Side-chain edits in a minibinder against a putative phosphoribosyltransferase

The target, a putative phosphoribosyltransferase family protein from Synechococcales, has this sequence: MRVLSWAQFDQAVQQLASRFAGSAVTGVYGVPRGGLCLAVALSHAIDRPLLSAPEPSALIVDDVYETGRTLQALKAEVPQASFAVWVSKGHPDWWVAVEVAESSEWLVFPWENLELARADEQEYRASRCL

The starting design is an 87-residue minibinder: GEEALEILESLAENGFDFLKFYEVAKDIPYDYARSKTDESRKKAYQILLKLAELQEAIEKGDEKASKKFAEEIAKELRELFKEVEEQ

Backbone model:
């Protein structure tokens, strides 16, 4: 289990803001729900609107890239948008990531309930033994 | 401020105009996330996540969930306002 802190969140926001500062992105869209916190913080950090829907030149963000189904659909829909995540499970390709994690790692984001996340991990690991 | 909170509390109690509740509430935690203490910032982000759940419940027509989220959001916004005023 990797527990991510609010301090690490701030560092991730600063890193992504530096990456996209001066770019022509029209605003920031967070993939619901996990991407919302990152999108709000980035909207403030790069001084661009928080978007309620994807736009052709948006910065589209999520908390984690794992299977990528949602981000892949958005990439097909708005191929000129920029895509970023806090954590990528696997090597980034067409998206930017602050951190890379192993596919087996259980991540707990700062806004998540740690006690519930520990229970969910135990159930997941037990199911893999069966 | 206080006037917005009283409107939100009334809307949550009435239990039938959740879209108006959402429209009144949606920008409050966004503004607080910018420059508050770590505790106020954490509360603001948690309220934002509940607003996203409320929006989903409204879109599904799930009135029970909408009422539950609206009541929780109004309570948490009241708590956030108290915390900010004490600082």
């Amino acid at each position: 289990m990797r527990v991510l802190s609010w301090a690490q969140f701030d560092q991730a926001v600063q890193q992504l803001a530096s990456r996209f500062a001066g770019s022509a992105v029209t605003g920031v869209y967070g993939v619901p729900r996990g991407g919302l916190c990152l999108a709000v913080a980035l909207s403030h950090a790069i001084d661009r609107p928080l978007l309620s829907a994807p736009e052709p030149s948006a910065l589209i963000v999520d908390d984690v890239y794992e299977t990528g189904r949602t981000l892949q659909a958005l990439k097909a829909e708005v191929p000129q948008a920029s895509f970023a995540v806090w954590v990528s499970k696997g090597h980034p390709d067409w998206w930017v990531a602050v951190e890379v994690a192993e596919s087996s790692e259980w991540l707990v984001f700062p806004w998540e309930n740690l006690e519930l996340a520990r229970a969910d991990e135990q159930e997941y690991r037990a199911s893999r033994c069966l | 401020g206080e006037e917005a909170l009283e409107i939100l509390e009334s809307l949550a109690e009435n239990g039938f105009d959740f879209l108006k509740f959402y429209e009144v509430a949606k920008d409050i935690p966004y503004d607080y996330a910018r420059s508050k203490t770590d505790e106020s910032r954490k509360k603001a982000y948690q309220i934002l996540l509940k607003l996203a759940e409320l929006q989903e419940a409204i879109e599904k027509g799930d009135e029970k969930a909408s009422k539950k989220f609206a009541e929780e959001i109004a309570k948490e916004l009241r708590e956030l306002f108290k915390e900010v005023e004490e600082q």

The site spans the target's helical residues W6, F9, D10 and R33 to H44, with nearby loops carrying L50 and W111. The binder meets it mainly through its second and third helices. Every structure and outcome here is computed, and none has experimental confirmation. Each variant is made from the current lead, initially the starting design, and edited residues are always the binder's.

The first variant is K26I/R34K/E53D/L54Y. R34 hydrogen-bonds to target H44, E53 forms a salt bridge with target R33, and K26 and L54 make no lasting contact. Compared with the current lead, it is predicted to preserve affinity, and the lead stays. The shorter D53 keeps the salt bridge. As the binder shifts, I26 reaches target V40 and L50, while K34 and Y30 give up hydrogen bonds, so gains and losses may cancel.

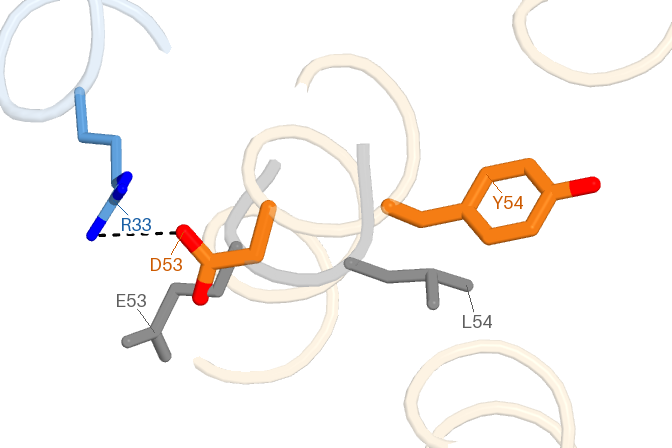
Edits E53D/L54Y near target R33, with old side chains in gray, new ones in orange and target residues in blue. Dashes in these pictures mark polar contacts in a single prediction; only those that persist from model to model count as bonds in the text.

Next comes Y30S/R34K/R41L/Y45K. Y30 lies against target V40, S43, H44 and L50, and R34 against H44. R41 pairs with target D10, and Y45 covers W6, F9, C37 and V40. This variant is a much weaker predicted binder and cannot be placed reliably. Removing both aromatic rings and bringing a charge to a hydrophobic patch probably costs too much.

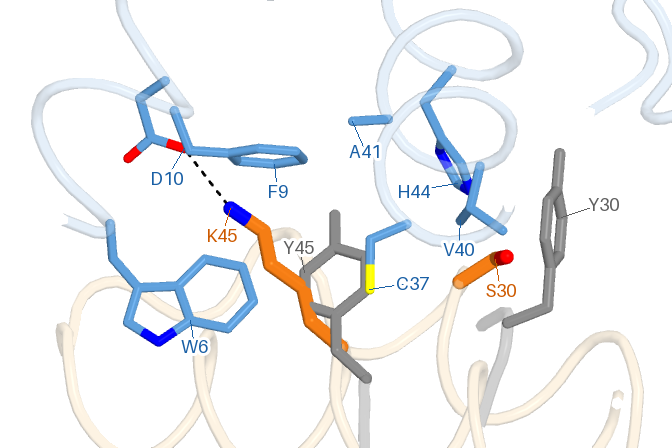
Edits Y45K/Y30S with target W6, F9, C37, V40 and H44.

Y30N/Y45H changes only those two tyrosines, which flank target V40. The predicted outcome is a steep decline in binding. The binder shifts, N30 only grazes target H44, and H45 touches W6, C37 and W111 but misses F9 and V40. Smaller, more polar side chains seem to cover this surface poorly.

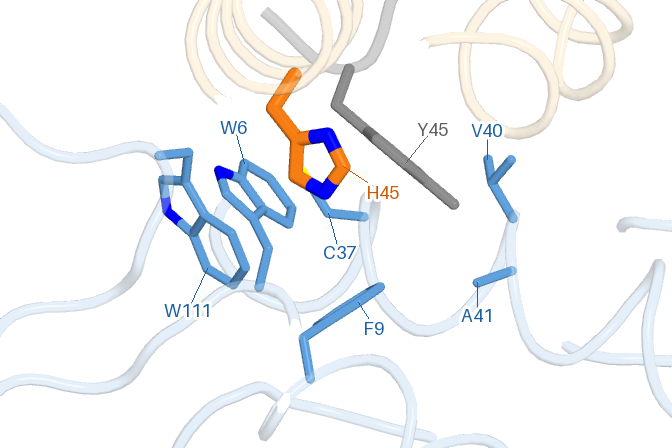
Edit Y45H with target W6, F9, C37, V40 and W111.

In A4L/E53D/E56L, both glutamates form salt bridges with target R33, while A4 lies away from the interface. The variant is predicted to enhance affinity and becomes the current lead. D53 keeps its salt bridge, neither new leucine makes steady contact, and binder L48 gains target C37. One acidic partner appears sufficient for R33, though the contacts do not clearly explain the gain.

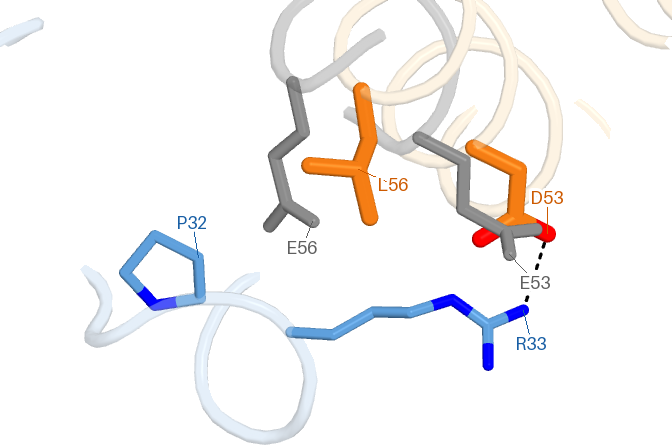
Edits E53D/E56L with target P32 and R33.

Y45N/L48N/L49F alters the middle of helix 3. Beside Y45 on its hydrophobic patch, L48 touches target L36, C37 and V40, and L49 touches R33, L36, C37 and W111. The variant is modelled as a far weaker binder, with no dependable placement. The asparagines probably remove too much nonpolar surface, and phenylalanine may fit poorly.

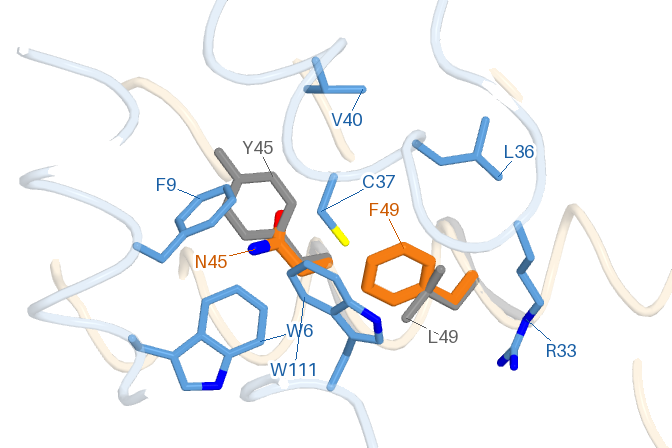
Edits L49F/Y45N, laid onto the earlier design's pose, with target W6, F9, R33, C37, V40 and W111.

The next variant is Q46H/L49Q/A52V/D53H. Q46 brushes target P110 and W111, A52 brushes R33 and L36, L49 sits between R33 and W111, and D53 pairs with R33. Predicted binding declines sharply, and the binding mode is uncertain. Making position 49 polar while removing the charge at 53 plausibly undoes the grip around target R33.

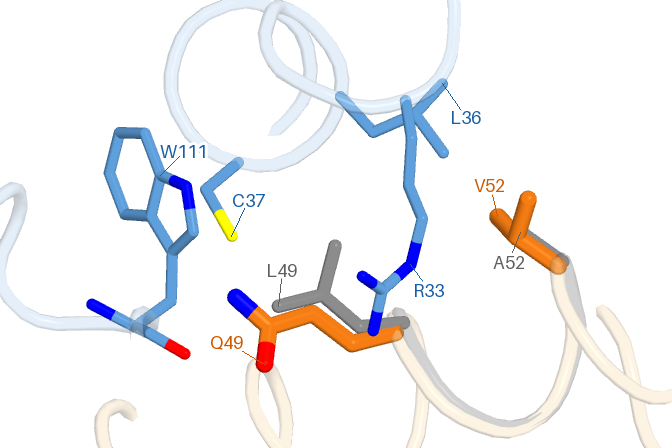
Edits L49Q/A52V, laid onto the earlier design's pose, with target R33, L36, C37 and W111.

R41K/K42V/L48I/L49V changes the partner of target D10, the lysine resting on target W6, and both leucines over target C37. It is predicted to reduce affinity greatly, leaving no trustworthy arrangement of the complex. Although several edits look conservative, valine and isoleucine branch close to the backbone, which may spoil the fit, and valine also favors helices less.

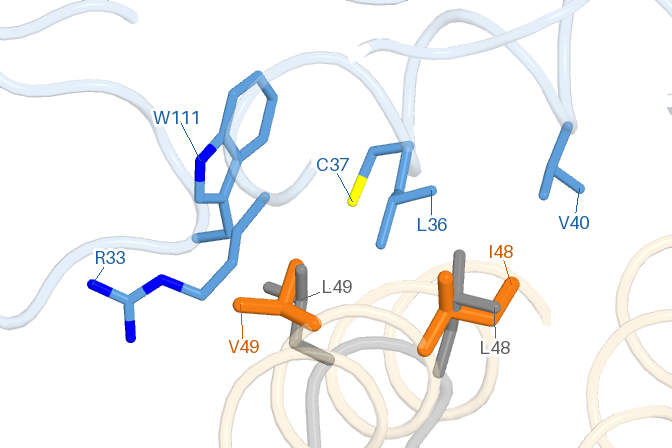
Edits L49V/L48I with target R33, L36, C37, V40 and W111.

In R34K/R41V/Q46N, the old residues lie against target H44, pair with D10 and skim P110 and W111, respectively. This is a much weaker predicted binder, and its position is unresolved. R34K was tolerated in the first variant, so suspicion falls on the lost salt bridge or on asparagine, a poor helix former.

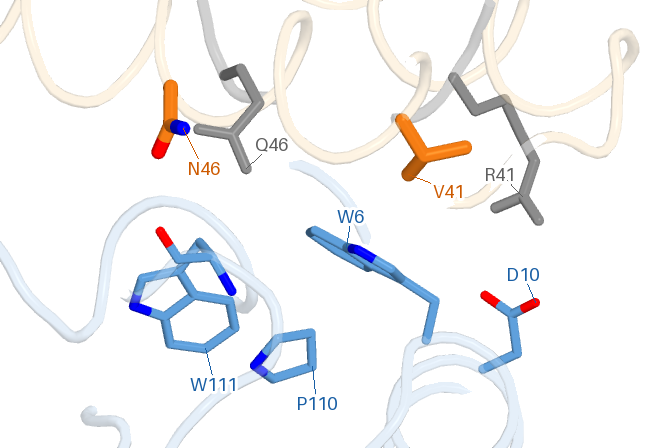
Edits Q46N/R41V with target W6, D10, P110 and W111.

Y30E/L49W replaces the tyrosine beside target V40 and H44 and the leucine over target C37. The computed outcome is a large decline. E30 retains only target V40, while W49 touches R33, W111 and E112 but leaves L36 and C37. Glutamate probably cannot replace the ring's broad surface, and tryptophan may be too bulky for the leucine's place.

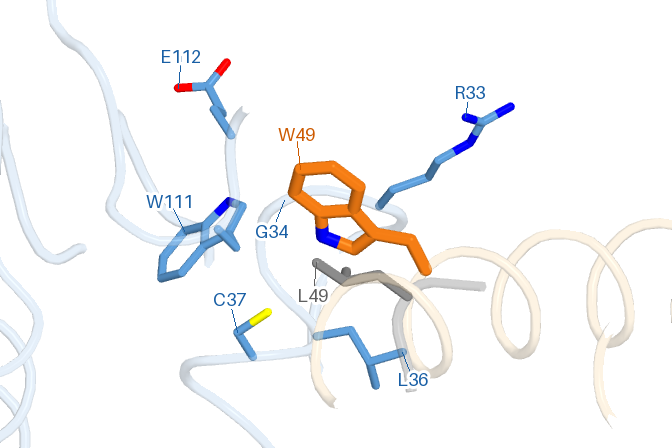
Edit L49W with target R33, L36, C37, W111 and E112.

R34H/Q46E/D53F edits the residues facing target H44, W111 and R33, respectively. Affinity is predicted to fall greatly, and no convincing binding mode emerges. Phenylalanine cannot keep the salt bridge to target R33, and E46 may be repelled by target E112, though neither effect is isolated.

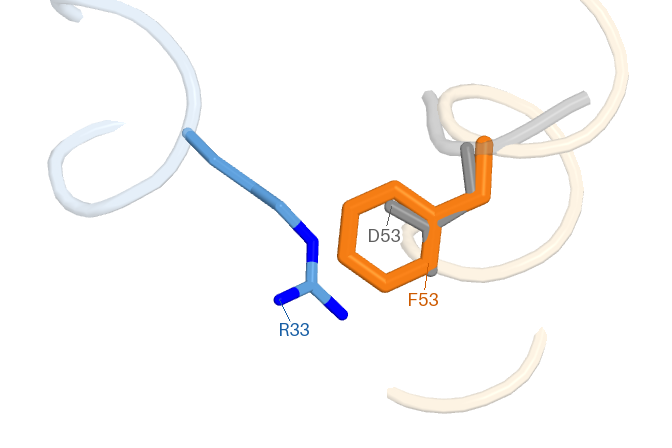
Edit D53F, laid onto the earlier design's pose, with target R33.

E2P/L19E changes residues in helices 1 and 2 that have no regular contact with the target. It is a stronger predicted binder and becomes the current lead. Neither new residue makes steady contact, so the interface does not explain the gain. Proline is often comfortable at the start of a helix, and an effect on the binder's own fold is possible.

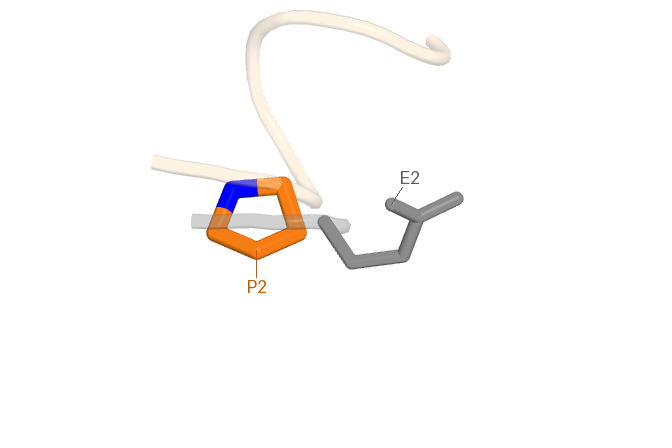
Edit E2P, with no target residue close enough to be drawn.

In A33G/L49G/D53P, binder A33 grazes target V40 and H44, L49 contacts R33, C37 and W111, and D53 holds the salt bridge. Predicted binding declines steeply. The binder shifts, G49 only skims target L36, and G33 and P53 lose contact. Besides stripping away useful side chains, glycine and mid-helix proline probably destabilize the helices.

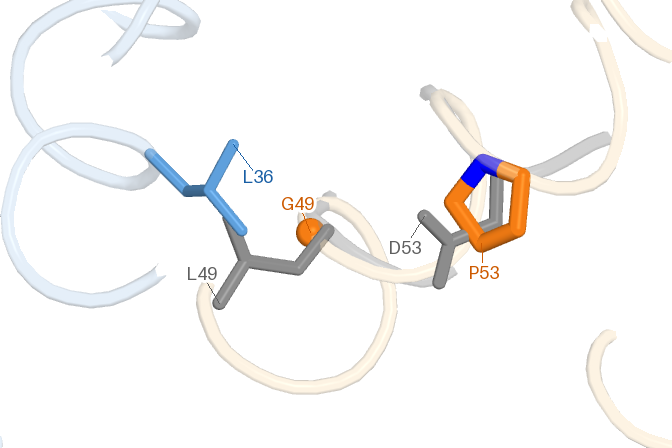
Edits L49G/D53P near target L36, with the old binder laid onto the new pose.

Next is Y22W/R34H/K42F/L48S. Y22 has no lasting contact, R34 touches target H44, K42 touches W6, and L48 covers L36, C37 and V40. The variant is predicted to enhance affinity and becomes the current lead. In a shifted pose, W22 lies against target L36, L50, L51 and S52 and hydrogen-bonds to the L50 backbone. F42 meets target W111 and E112, and binder D27 hydrogen-bonds to H44. H34 loses contact and S48 keeps little. The new aromatic contacts likely outweigh those losses, but no edit earns sole credit.

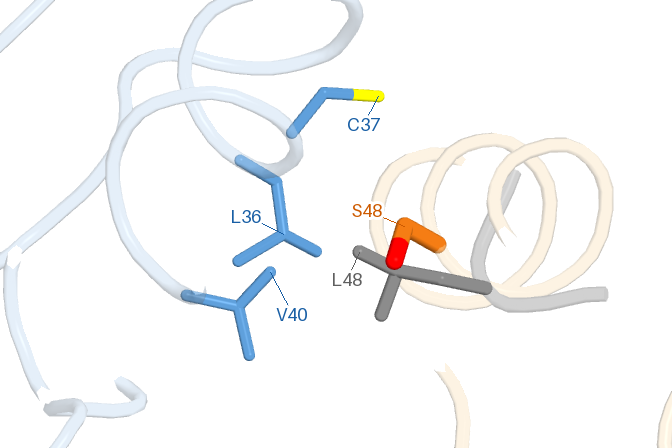
Edit L48S with target L36, C37 and V40.

Y30F/F42K/L49D/Q55M follows. Y30 now touches target V40, A41 and H44, F42 and L49 both touch W111, and Q55 hydrogen-bonds to the S52 backbone. The variant is a far weaker predicted binder. F30 and K42 stay in contact and M55 meets target Y29, L36 and S52, but D49 hardly reaches its neighbors and binder W22 loses L36. A charge in the leucine's largely nonpolar niche is a likely cost.

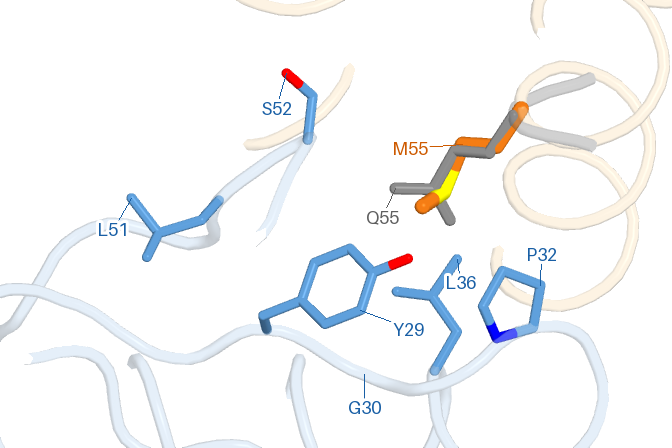
Edit Q55M with target Y29, P32, L36, L51 and S52.

F42S/S48I changes the ring against target W111 and E112 and the serine lightly touching L36, C37 and V40. The predicted outcome is a large decline. S42 hydrogen-bonds to target W6 and the P110 backbone, and I48 contacts L36 and V40. These additions apparently cannot replace the aromatic contact, or else isoleucine suits this pose poorly.

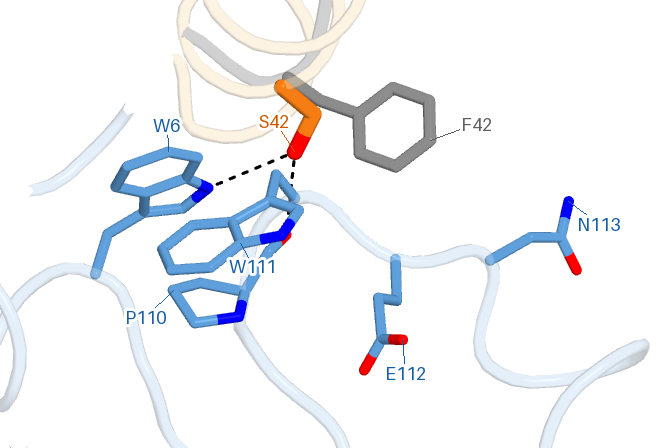
Edit F42S with target W6, P110, W111 and E112.

In K26P/D31R/D38S, K26 rests on target L50, D31 brushes H44, and D38 rests on W6. The variant is expected to reduce affinity greatly. P26 still touches target L50, R31 has no steady partner, and S38 moves to A117. Binder W22 loses target L36, perhaps because proline distorts helix 2.

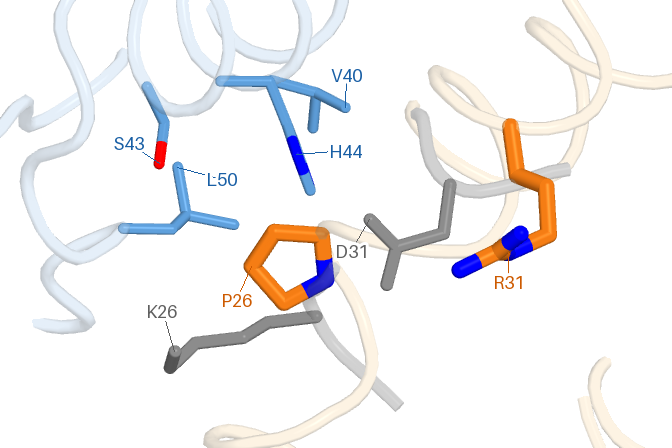
Edits K26P/D31R with target V40, S43, H44 and L50.

K26A/D27A trims the lysine on target L50 and the aspartate hydrogen-bonded to target H44. It is modelled as a much weaker binder. A26 keeps L50, but A27 makes no lasting contact, and binder Q55 trades the target S52 backbone for Y29. Alanine suits helices, so the missing hydrogen bond is a likelier cause than a damaged fold.

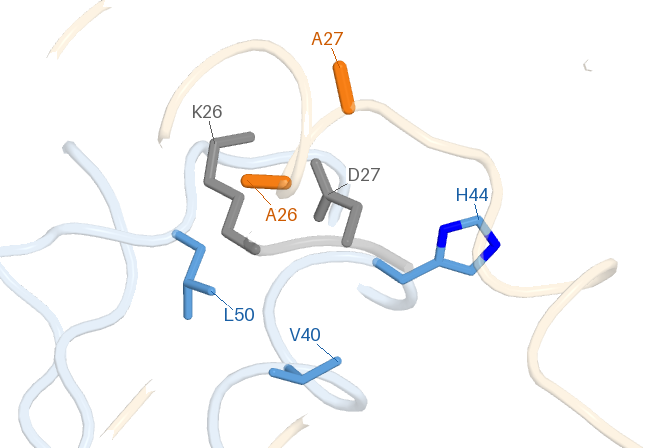
Edits K26A/D27A with target V40, H44 and L50.

E19Q/F42W/Y45H edits the glutamate grazing target S52, the ring beside W111 and E112, and the tyrosine over W6, F9, C37 and V40. Predicted binding declines sharply. Q19 still grazes S52, and W42 hydrogen-bonds to the W111 backbone but leaves E112. H45 again misses target F9 and V40, suggesting that histidine cannot fill the tyrosine's place.

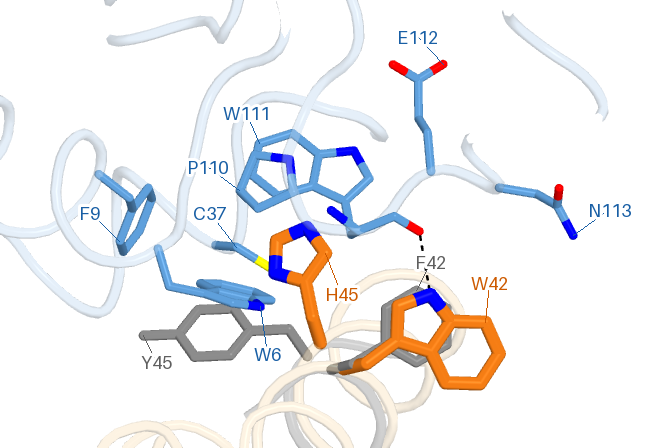
Edits Y45H/F42W with target W6, F9, C37, W111 and E112.

W22Y/S48F changes the tryptophan spanning target L36 and L50 to S52, and the serine near L36, C37 and V40. It is predicted to reduce affinity greatly. Y22 has no steady contact, F48 touches target V40, and the shifted binder loses the packing of K26 against L50 and D27 against H44. Tyrosine may fail to anchor helix 2, or the bulk at 48 may push it away.

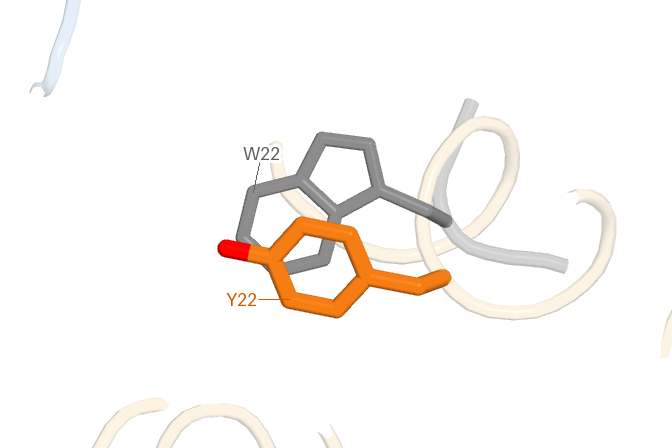
Edit W22Y, with the old binder laid onto the new pose and no target residue close enough to be drawn.

The best design overall carries A4L/E53D/E56L, E2P/L19E and Y22W/R34H/K42F/L48S. It is predicted to bind far better than the starting design, with a confidently modelled interface.

Its sequence is: GPELLEILESLAENGFDFEKFWEVAKDIPYDYAHSKTDESRFKAYQISLKLADLQLAIEKGDEKASKKFAEEIAKELRELFKEVEEQ

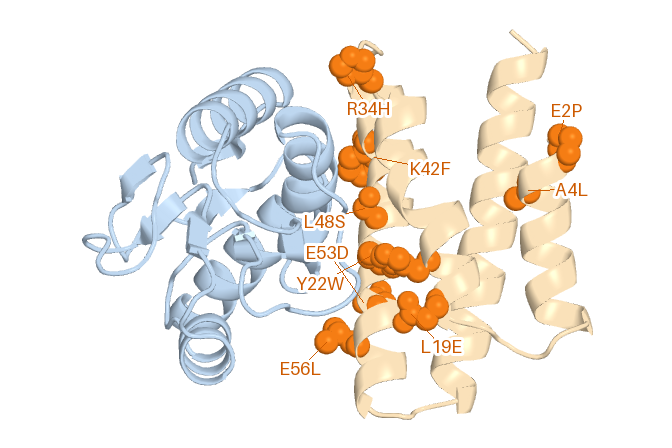
The final complex, with the target in pale blue, the binder in pale orange and side chains that differ from the start as orange spheres.

The predictions favor a hydrophobic center on this target, with binder Y45 over target W6, F9, C37 and V40, L49 between R33, C37 and W111, and Y30 against V40 and H44. Every variant replacing one of these fares much worse, though always with other edits present. In the final pose, the center is extended by binder W22 against target L36 and L50 to S52, and F42 against W111 and E112, with a small serine at 48.

Around that center, the predictions favor matched polar partners: binder R41 for target D10, an acidic residue at 53 for target R33, and D27 for target H44. Binder position 34 appears more forgiving. They disfavor charged or smaller side chains at 30, 45 and 49, large rings at 49, and glycine or proline within the contacting helices. New contacts alone are a poor guide, since several variants gain them while predicted binding falls.